Designing a minibinder against an Aeromonas DsbE family protein

How can a small helical protein cover a patch of leucines and aromatic rings while also accommodating the charged side chains and exposed backbone around it? That is the chemical problem at this site on a DsbE family thiol:disulfide interchange protein from Aeromonas. The structures described here are computed, and the verdicts on binding come from those modelled interfaces rather than from measurement.

Target sequence: LKGVPFVLNVWASWCPNCRAEHPLLAELAGTVPLYGLNYRDKGEAARAWLELAGNPYRAVLADPDGRLALELGVYGTPETYLFDADGTLLTRHTGELTKEVWQRQFAPLLA

Starting binder: SEEKELELIREALQFLRGRRVVERYKNGEISEEEFIEIINEMAEGFKSEERLERFERRLRELLSQ

Folding the sequences together gives this model.
Amino acid sequence: LKGVPFVLNVWASWCPNCRAEHPLLAELAGTVPLYGLNYRDKGEAARAWLELAGNPYRAVLADPDGRLALELGVYGTPETYLFDADGTLLTRHTGELTKEVWQRQFAPLLA
Amino acid sequence: SEEKELELIREALQFLRGRRVVERYKNGEISEEEFIEIINEMAEGFKSEERLERFERRLRELLSQ
Repeated sequence: LKGVPFVLNVWASWCPNCRAEHPLLAELAGTVPLYGLNYRDKGEAARAWLELAGNPYRAVLADPDGRLALELGVYGTPETYLFDADGTLLTRHTGELTKEVWQRQFAPLLA
Repeated sequence: SEEKELELIREALQFLRGRRVVERYKNGEISEEEFIEIINEMAEGFKSEERLERFERRLRELLSQ
């Protein structure tokens, strides 16, 4: 992890827009290390969703009571964060991640 | 291991929180006393002395800018 940029995606199994962006996340997982922050979710439901849809994350942090998300200033799910190799935040997007947003806002920072 | 990767992610999140607290302090939104209290509480959450030292060093660098 240390030494390469990585993406953190804030998501929940009950979140429709998170489910809508899932195919893109699956695609991106092959190009950049992708991690999940599972927001205000039950572990069983989260695992069931990932088993059904495929798990794009290298690892998932559980945040069942939303405390970690609150400290980050999360406005809702989904949110996507890009960190550099040193763990410094480069950019973030609130709302559904789309190919247009990725290519405009995230991809240039990875080149 | 997964546990080690999760700890690195937690460290990145703590540094993100720390940057925001430093910004608030520099902007006069919180006092020096409030700043120190918040940073100390964050420091108590680190399980690795190496990661804590790195966290404190990076925050000192931000403060010196």

The 65-residue binder initially lays helix 1 across the target's strands and the helix bearing target E71 and L72. Binder helix 3 reaches the target loop from D86 to L89. Each mutant is made from and compared with the parent, meaning the best design so far. Mutations always refer to the binder.

1. Is the binder predicted to be worse after Q14→Y than the parent is? Result: No, it is predicted to bind about the same. Neither glutamine nor tyrosine at this helix 1 position makes a lasting contact with the target, so the ring apparently adds nothing here. The parent stays.

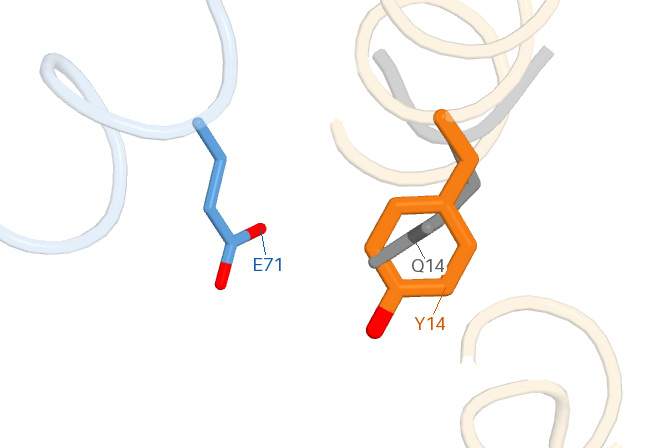
Q14→Y near target E71, with the old side chain in gray, the new one in orange and target residues in blue. Only one of the repeated predictions is pictured each time, with dashes for its possible hydrogen bonds; only those that persist from model to model count as bonds in the text.

2. Would R54→F leave the binder binding any differently from the parent? Result: No, essentially no differently in the prediction. In helix 3, R54 lies near the like-charged target K2, whereas phenylalanine rests against target D86. Binder R51 gains a hydrogen bond to the backbone of target D86 as binder R58 loses one. Binder L8 also gains target F6, while binder R10 leaves target L61. These exchanges may cancel out, and R54 is retained.

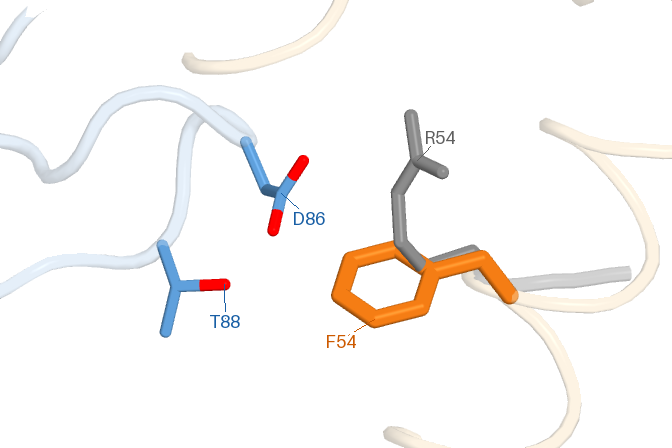
R54→F beside target D86 and T88, with the old binder laid onto the new pose.

3. Is the L13→N mutant worse at binding than the parent? Result: Yes, it is predicted to be worse. L13, in helix 1, lies against target L72, and with asparagine the model finds no reliable placement for the binder. A polar amide is probably a poor partner for this hydrophobic surface. Leucine stays.

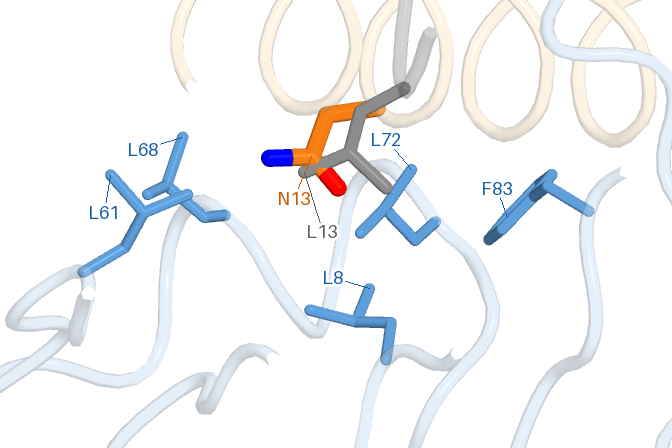
L13→N among target L8, L61, L68, L72 and F83.

4. True or false: A12→V + F15→L would boost affinity for the target. Result: False; predicted affinity stays level. Both positions are in helix 1. Valine keeps alanine's contacts with target F6 and F83 but loses G87. F15 rests on target T88, whereas leucine only grazes target D86 and G87. The pair is tolerated, though the separate effects are unknown, and neither mutation is carried forward.

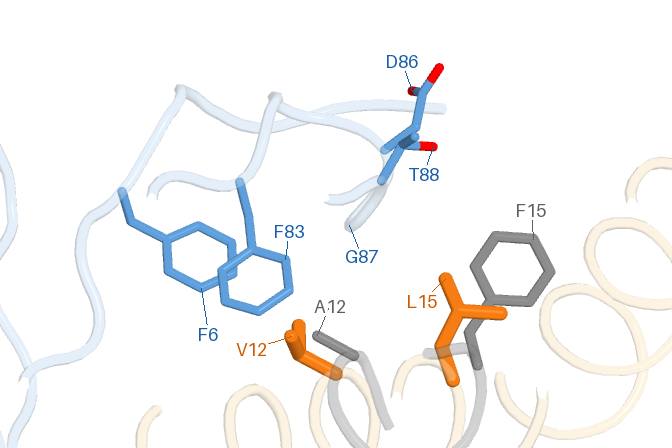
A12→V + F15→L with target F6, F83, D86, G87 and T88.

5. What is the call on I9→M: keep, cut or indifferent? Result: Cut; predicted binding worsens. I9 sits in helix 1, surrounded by target L1, F6, Y35 and L61. With methionine, the binder's position becomes uncertain. Both residues are hydrophobic, so the longer, more flexible chain may simply fit this space less well.

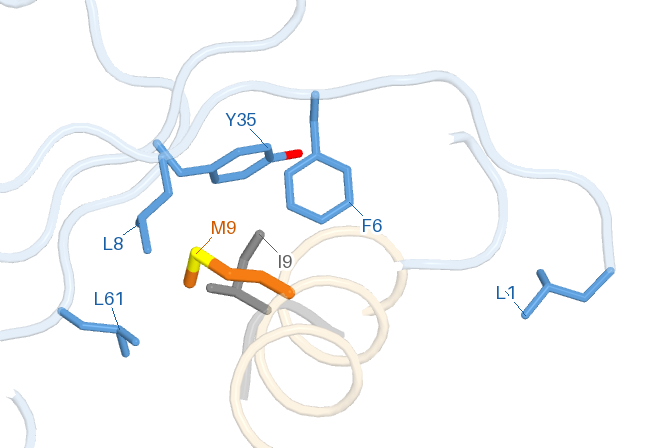
I9→M amid target L1, F6, L8, Y35 and L61.

6. Does L13→S leave the binder's affinity intact? Result: No, predicted affinity drops. Serine replaces the leucine that meets target L72, and no dependable complex emerges. Together with the asparagine mutant, this suggests that position 13 needs a nonpolar side chain with enough bulk to reach the target. The parent is unchanged.

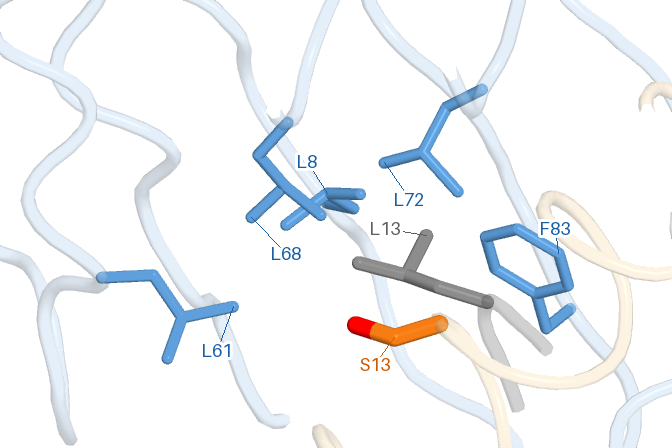
L13→S facing target L8, L61, L68, L72 and F83.

7. Is this a worse binder after R17→Q? Result: No, it is expected to bind about the same. R17, in helix 1, both leans on target E71 and forms a salt bridge with it. Glutamine keeps the contact without the charge pairing. The bridge seems to contribute little, as is common where water competes for the charges. The mutation is not adopted.

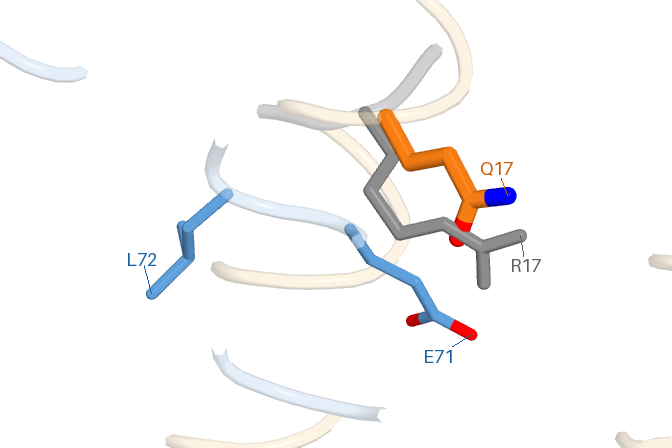
R17→Q next to target E71 and L72.

8. Would E5→W make the binder hold the target any differently? Result: Yes, more weakly, according to the prediction. E5, early in helix 1, lies against target Y35. Tryptophan could in principle stack on a tyrosine, but the mutant has no trustworthy docked arrangement. The ring may be too bulky, or the acid may be missed. E5 stays.

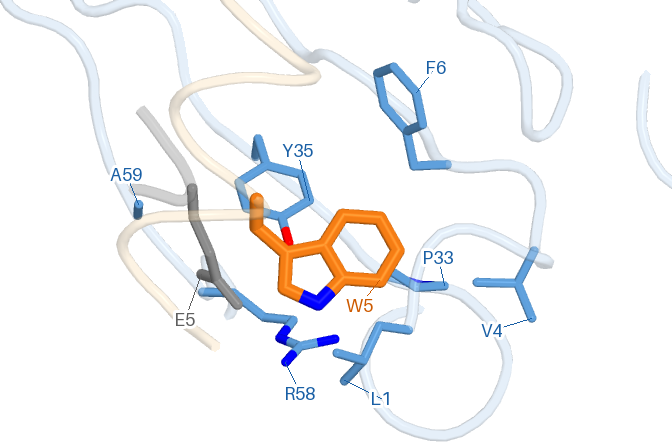
E5→W near target L1, V4, F6, P33, Y35, R58 and A59.

9. Is the L13→I mutant worse at binding than the parent? Result: No, it is predicted to be better. Leucine meets target L72, while isoleucine reaches target L8 and E71 as well. Binder I9 also gains target L8, although binder R17 loses its salt bridge to target E71. Branching nearer the backbone seems to give a closer fit while preserving hydrophobic character. This mutant becomes the parent.

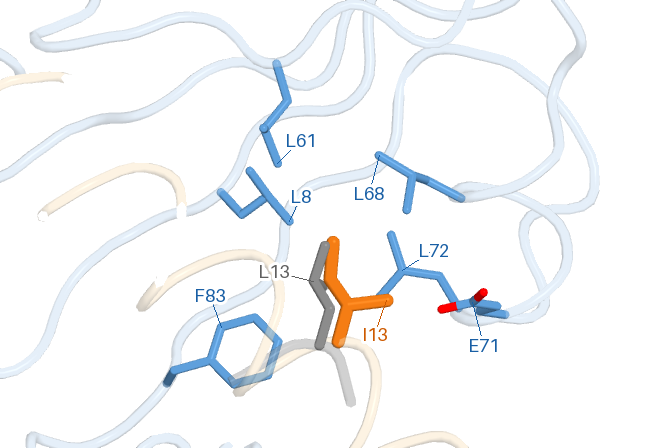
L13→I among target L8, L61, L68, E71, L72 and F83.

10. True or false: R58→S would boost affinity. Result: False; computed affinity goes down. Binder R58 extends from helix 3 to hydrogen-bond with target T88 and the backbone of target D86. With serine, the model cannot place the binder with confidence. So short a side chain probably cannot span the gap to that loop, and arginine stays.

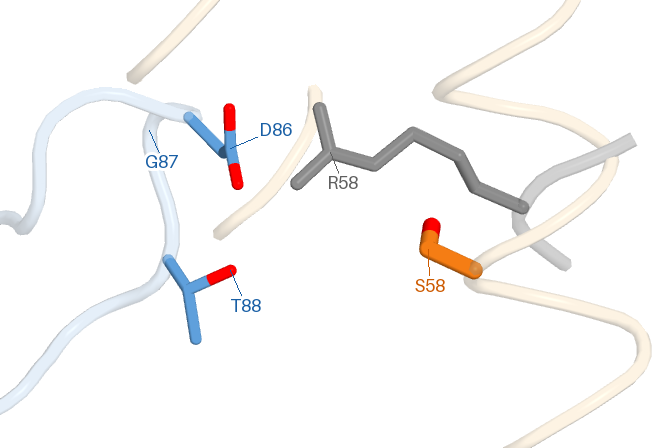
R58→S opposite target D86, G87 and T88.

11. Keep, cut or indifferent on A12→Q? Result: Cut; modelled binding worsens. In this parent, A12 nestles against target F83 and G87, and glutamine leaves the docking unresolved. Valine was tolerated here alongside F15→L, so there may be a little spare room, but apparently not for a long side chain with a polar tip.

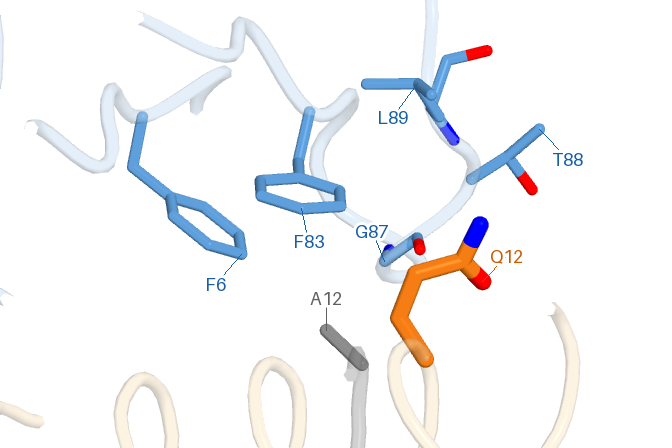
A12→Q beside target F6, F83, G87, T88 and L89.

12. Does L8→M + R10→Y leave affinity intact? Result: Yes, predicted affinity is intact. In helix 1, position 8 trades target L1 for F6 and Y35, and position 10 trades target L61 for L68. Binder R17 regains its salt bridge with target E71, while binder I9 loses target F6. The pair seems to redistribute contacts without net benefit, and the parent stays.

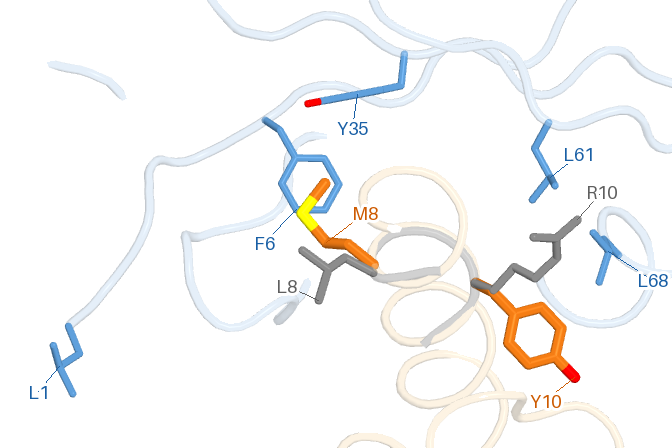
L8→M + R10→Y with target L1, F6, Y35, L61 and L68.

13. Is the binder worse after I9→V than the parent is? Result: No, it is predicted to bind better. Valine touches the same target residues as isoleucine, namely F6, L8, Y35 and L61, so the contacts alone do not explain the gain. Given the setback with methionine, a compact side chain may let the helix settle more comfortably. V9 is carried forward.

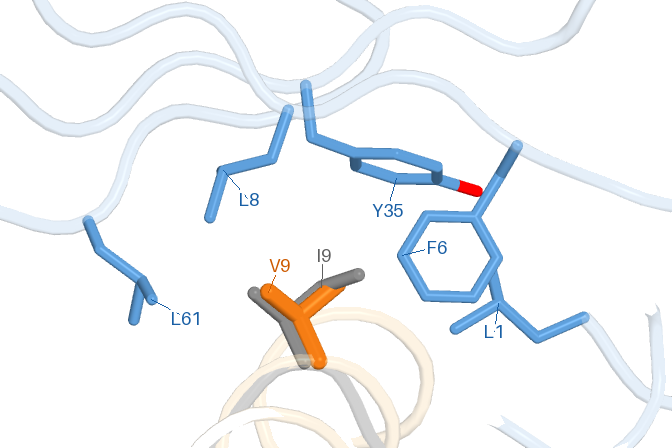
I9→V amid target L1, F6, L8, Y35 and L61.

14. Would R19→L change how the binder holds the target? Result: Yes, it is predicted to bind far more weakly. R19, in helix 1, only brushes target T88, yet with leucine no convincing complex forms in the model. That faint contact does not account for so large a loss. Arginine may matter through its charge or by supporting the binder's own fold, and it is retained.

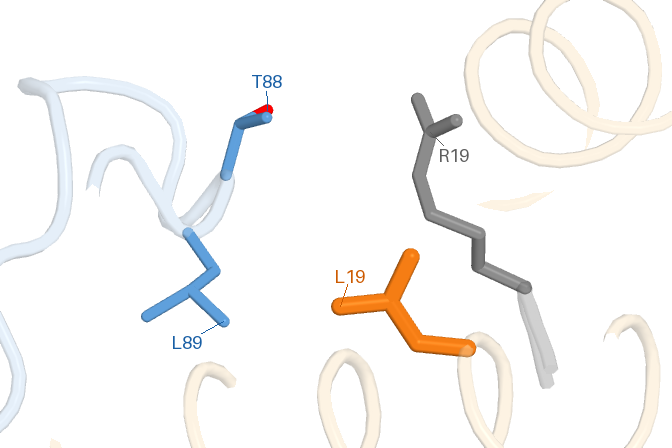
R19→L near target T88 and L89.

15. Is the Q14→Y + R17→E mutant worse at binding than the parent? Result: No, the prediction is better. Q14 only skims target E71, whereas tyrosine lies against both target L68 and E71. E17 keeps arginine's contact with target E71, despite bringing like charges together. Binder L16 gains target L72, binder R20 gains a hydrogen bond to the backbone of target E71, and binder R10 loses its packing against target L61. Better seating along the target helix may outweigh the repulsion. Q14→Y alone made no difference in an earlier parent and R17→E is untested alone, so the credit belongs to the pair. Both enter the new parent.

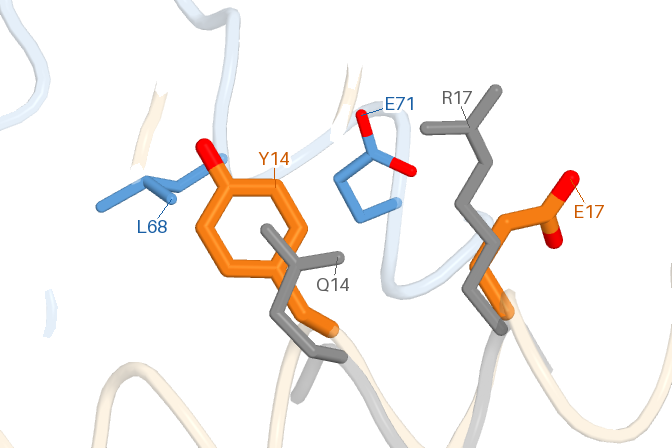
Q14→Y + R17→E against target L68 and E71.

16. True or false: R10→I would boost affinity. Result: False; predicted affinity falls sharply. R10 makes only glancing contact with target L61 and L68, but isoleucine leaves the binder without a credible position on the target. The contacts do not explain this. Tyrosine was tolerated here alongside L8→M, so positive charge may matter less than length or a polar tip. R10 stays.

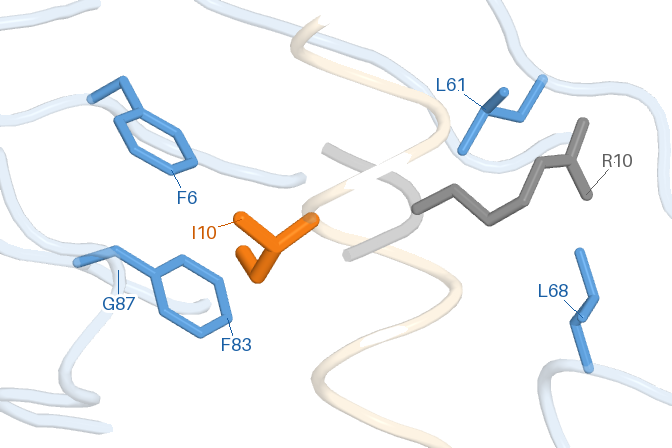
R10→I with target F6, L61, L68, F83 and G87.

17. What is the call on F15→L: keep, cut or indifferent? Result: Cut; expected binding worsens. F15 lightly touches target G87 and T88, and leucine retains only the light touch on G87. The larger ring may cover this loop better. The same mutation was tolerated with A12→V in the starting design, so its cost seems to depend on its surroundings.

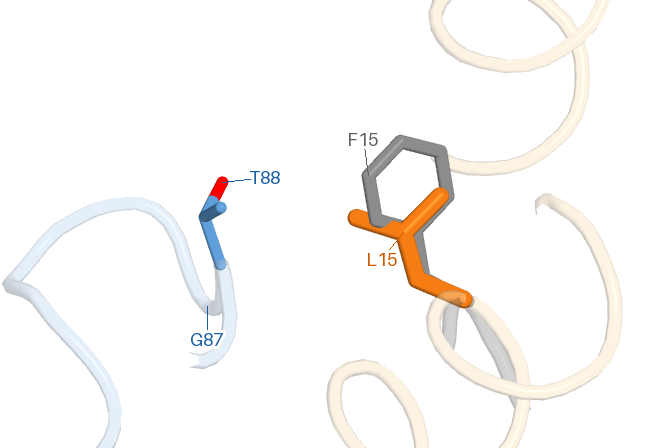
F15→L beside target G87 and T88.

18. Does R58→H leave affinity intact? Result: No, predicted affinity drops steeply. Binder R58 hydrogen-bonds to the backbone of target D86, while histidine makes no persistent contact with the target. Binder L16 also loses target L72. As with serine, the likely shortcoming is reach: arginine carries its hydrogen-bond donors at the end of a long chain. The parent stays.

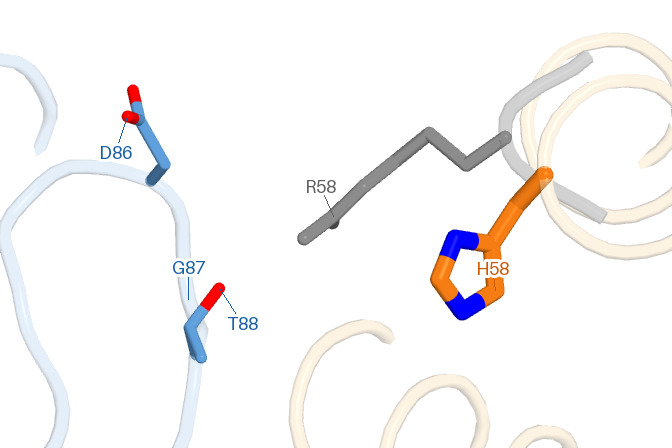
R58→H opposite target D86, G87 and T88.

19. Is this a worse binder after L16→V? Result: No, it is predicted to bind better. L16, in helix 1, contacts target L72 and L89. Valine keeps both and adds target F83, while binder I13 gains target L37. A smaller side chain making more contacts suggests that the helix can now sit closer to the target. The mutation is kept.

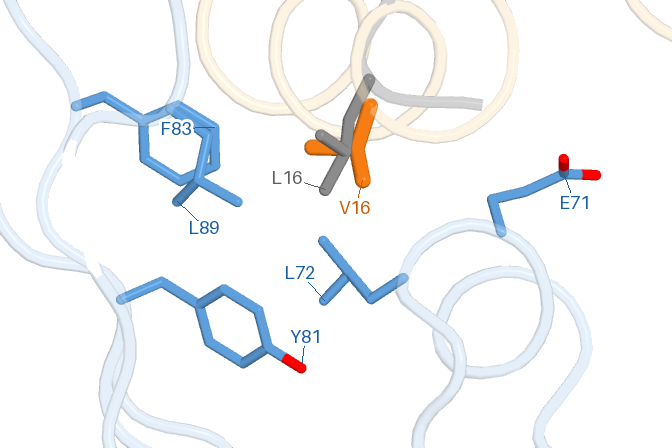
L16→V among target E71, L72, Y81, F83 and L89.

The best design overall carries I9→V + L13→I + Q14→Y + L16→V + R17→E. It is predicted to bind far better than the starting design, and its interface is modelled with confidence.

Final binder: SEEKELELVREAIYFVEGRRVVERYKNGEISEEEFIEIINEMAEGFKSEERLERFERRLRELLSQ

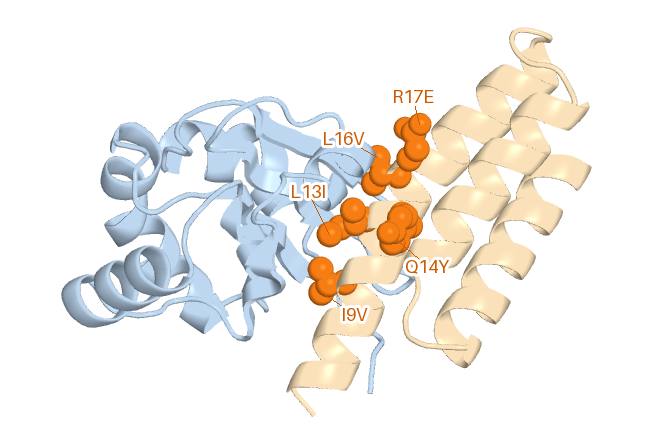
The whole final complex, with the target in pale blue, the binder in pale orange and side chains that differ from the start as orange spheres.

What, then, does this target want from a binder? The predictions favor compact hydrophobic side chains along helix 1, with branching near the backbone at positions 9, 13 and 16. Binder V9 meets target L8, Y35 and L61; binder I13 meets target L8, L37, L68, E71 and L72; and binder V16 meets target L72, F83 and L89. A small residue at position 12 fits against target F83 and G87.

Around this core, the predictions favor binder Y14 and E17 as a pair against the target helix, with no apparent need for a salt bridge to target E71. Binder E5 hydrogen-bonds to target Y35 and pairs with target R58, while binder R58 supplies the long hydrogen-bond donor for target T88 and the D86 backbone. Binder L6 against target A59, V60 and L61, and binder R20 bonded to the backbone of target E71 and L72, also belong to the modelled interface, though neither is tested by mutation.

The predictions disfavor small polar residues at binder position 13, methionine at 9, glutamine at 12, tryptophan at 5 and shorter replacements at 58. They also favor keeping binder R10, F15 and R19, where aliphatic replacements can be costly even when the original side chain hardly meets the target.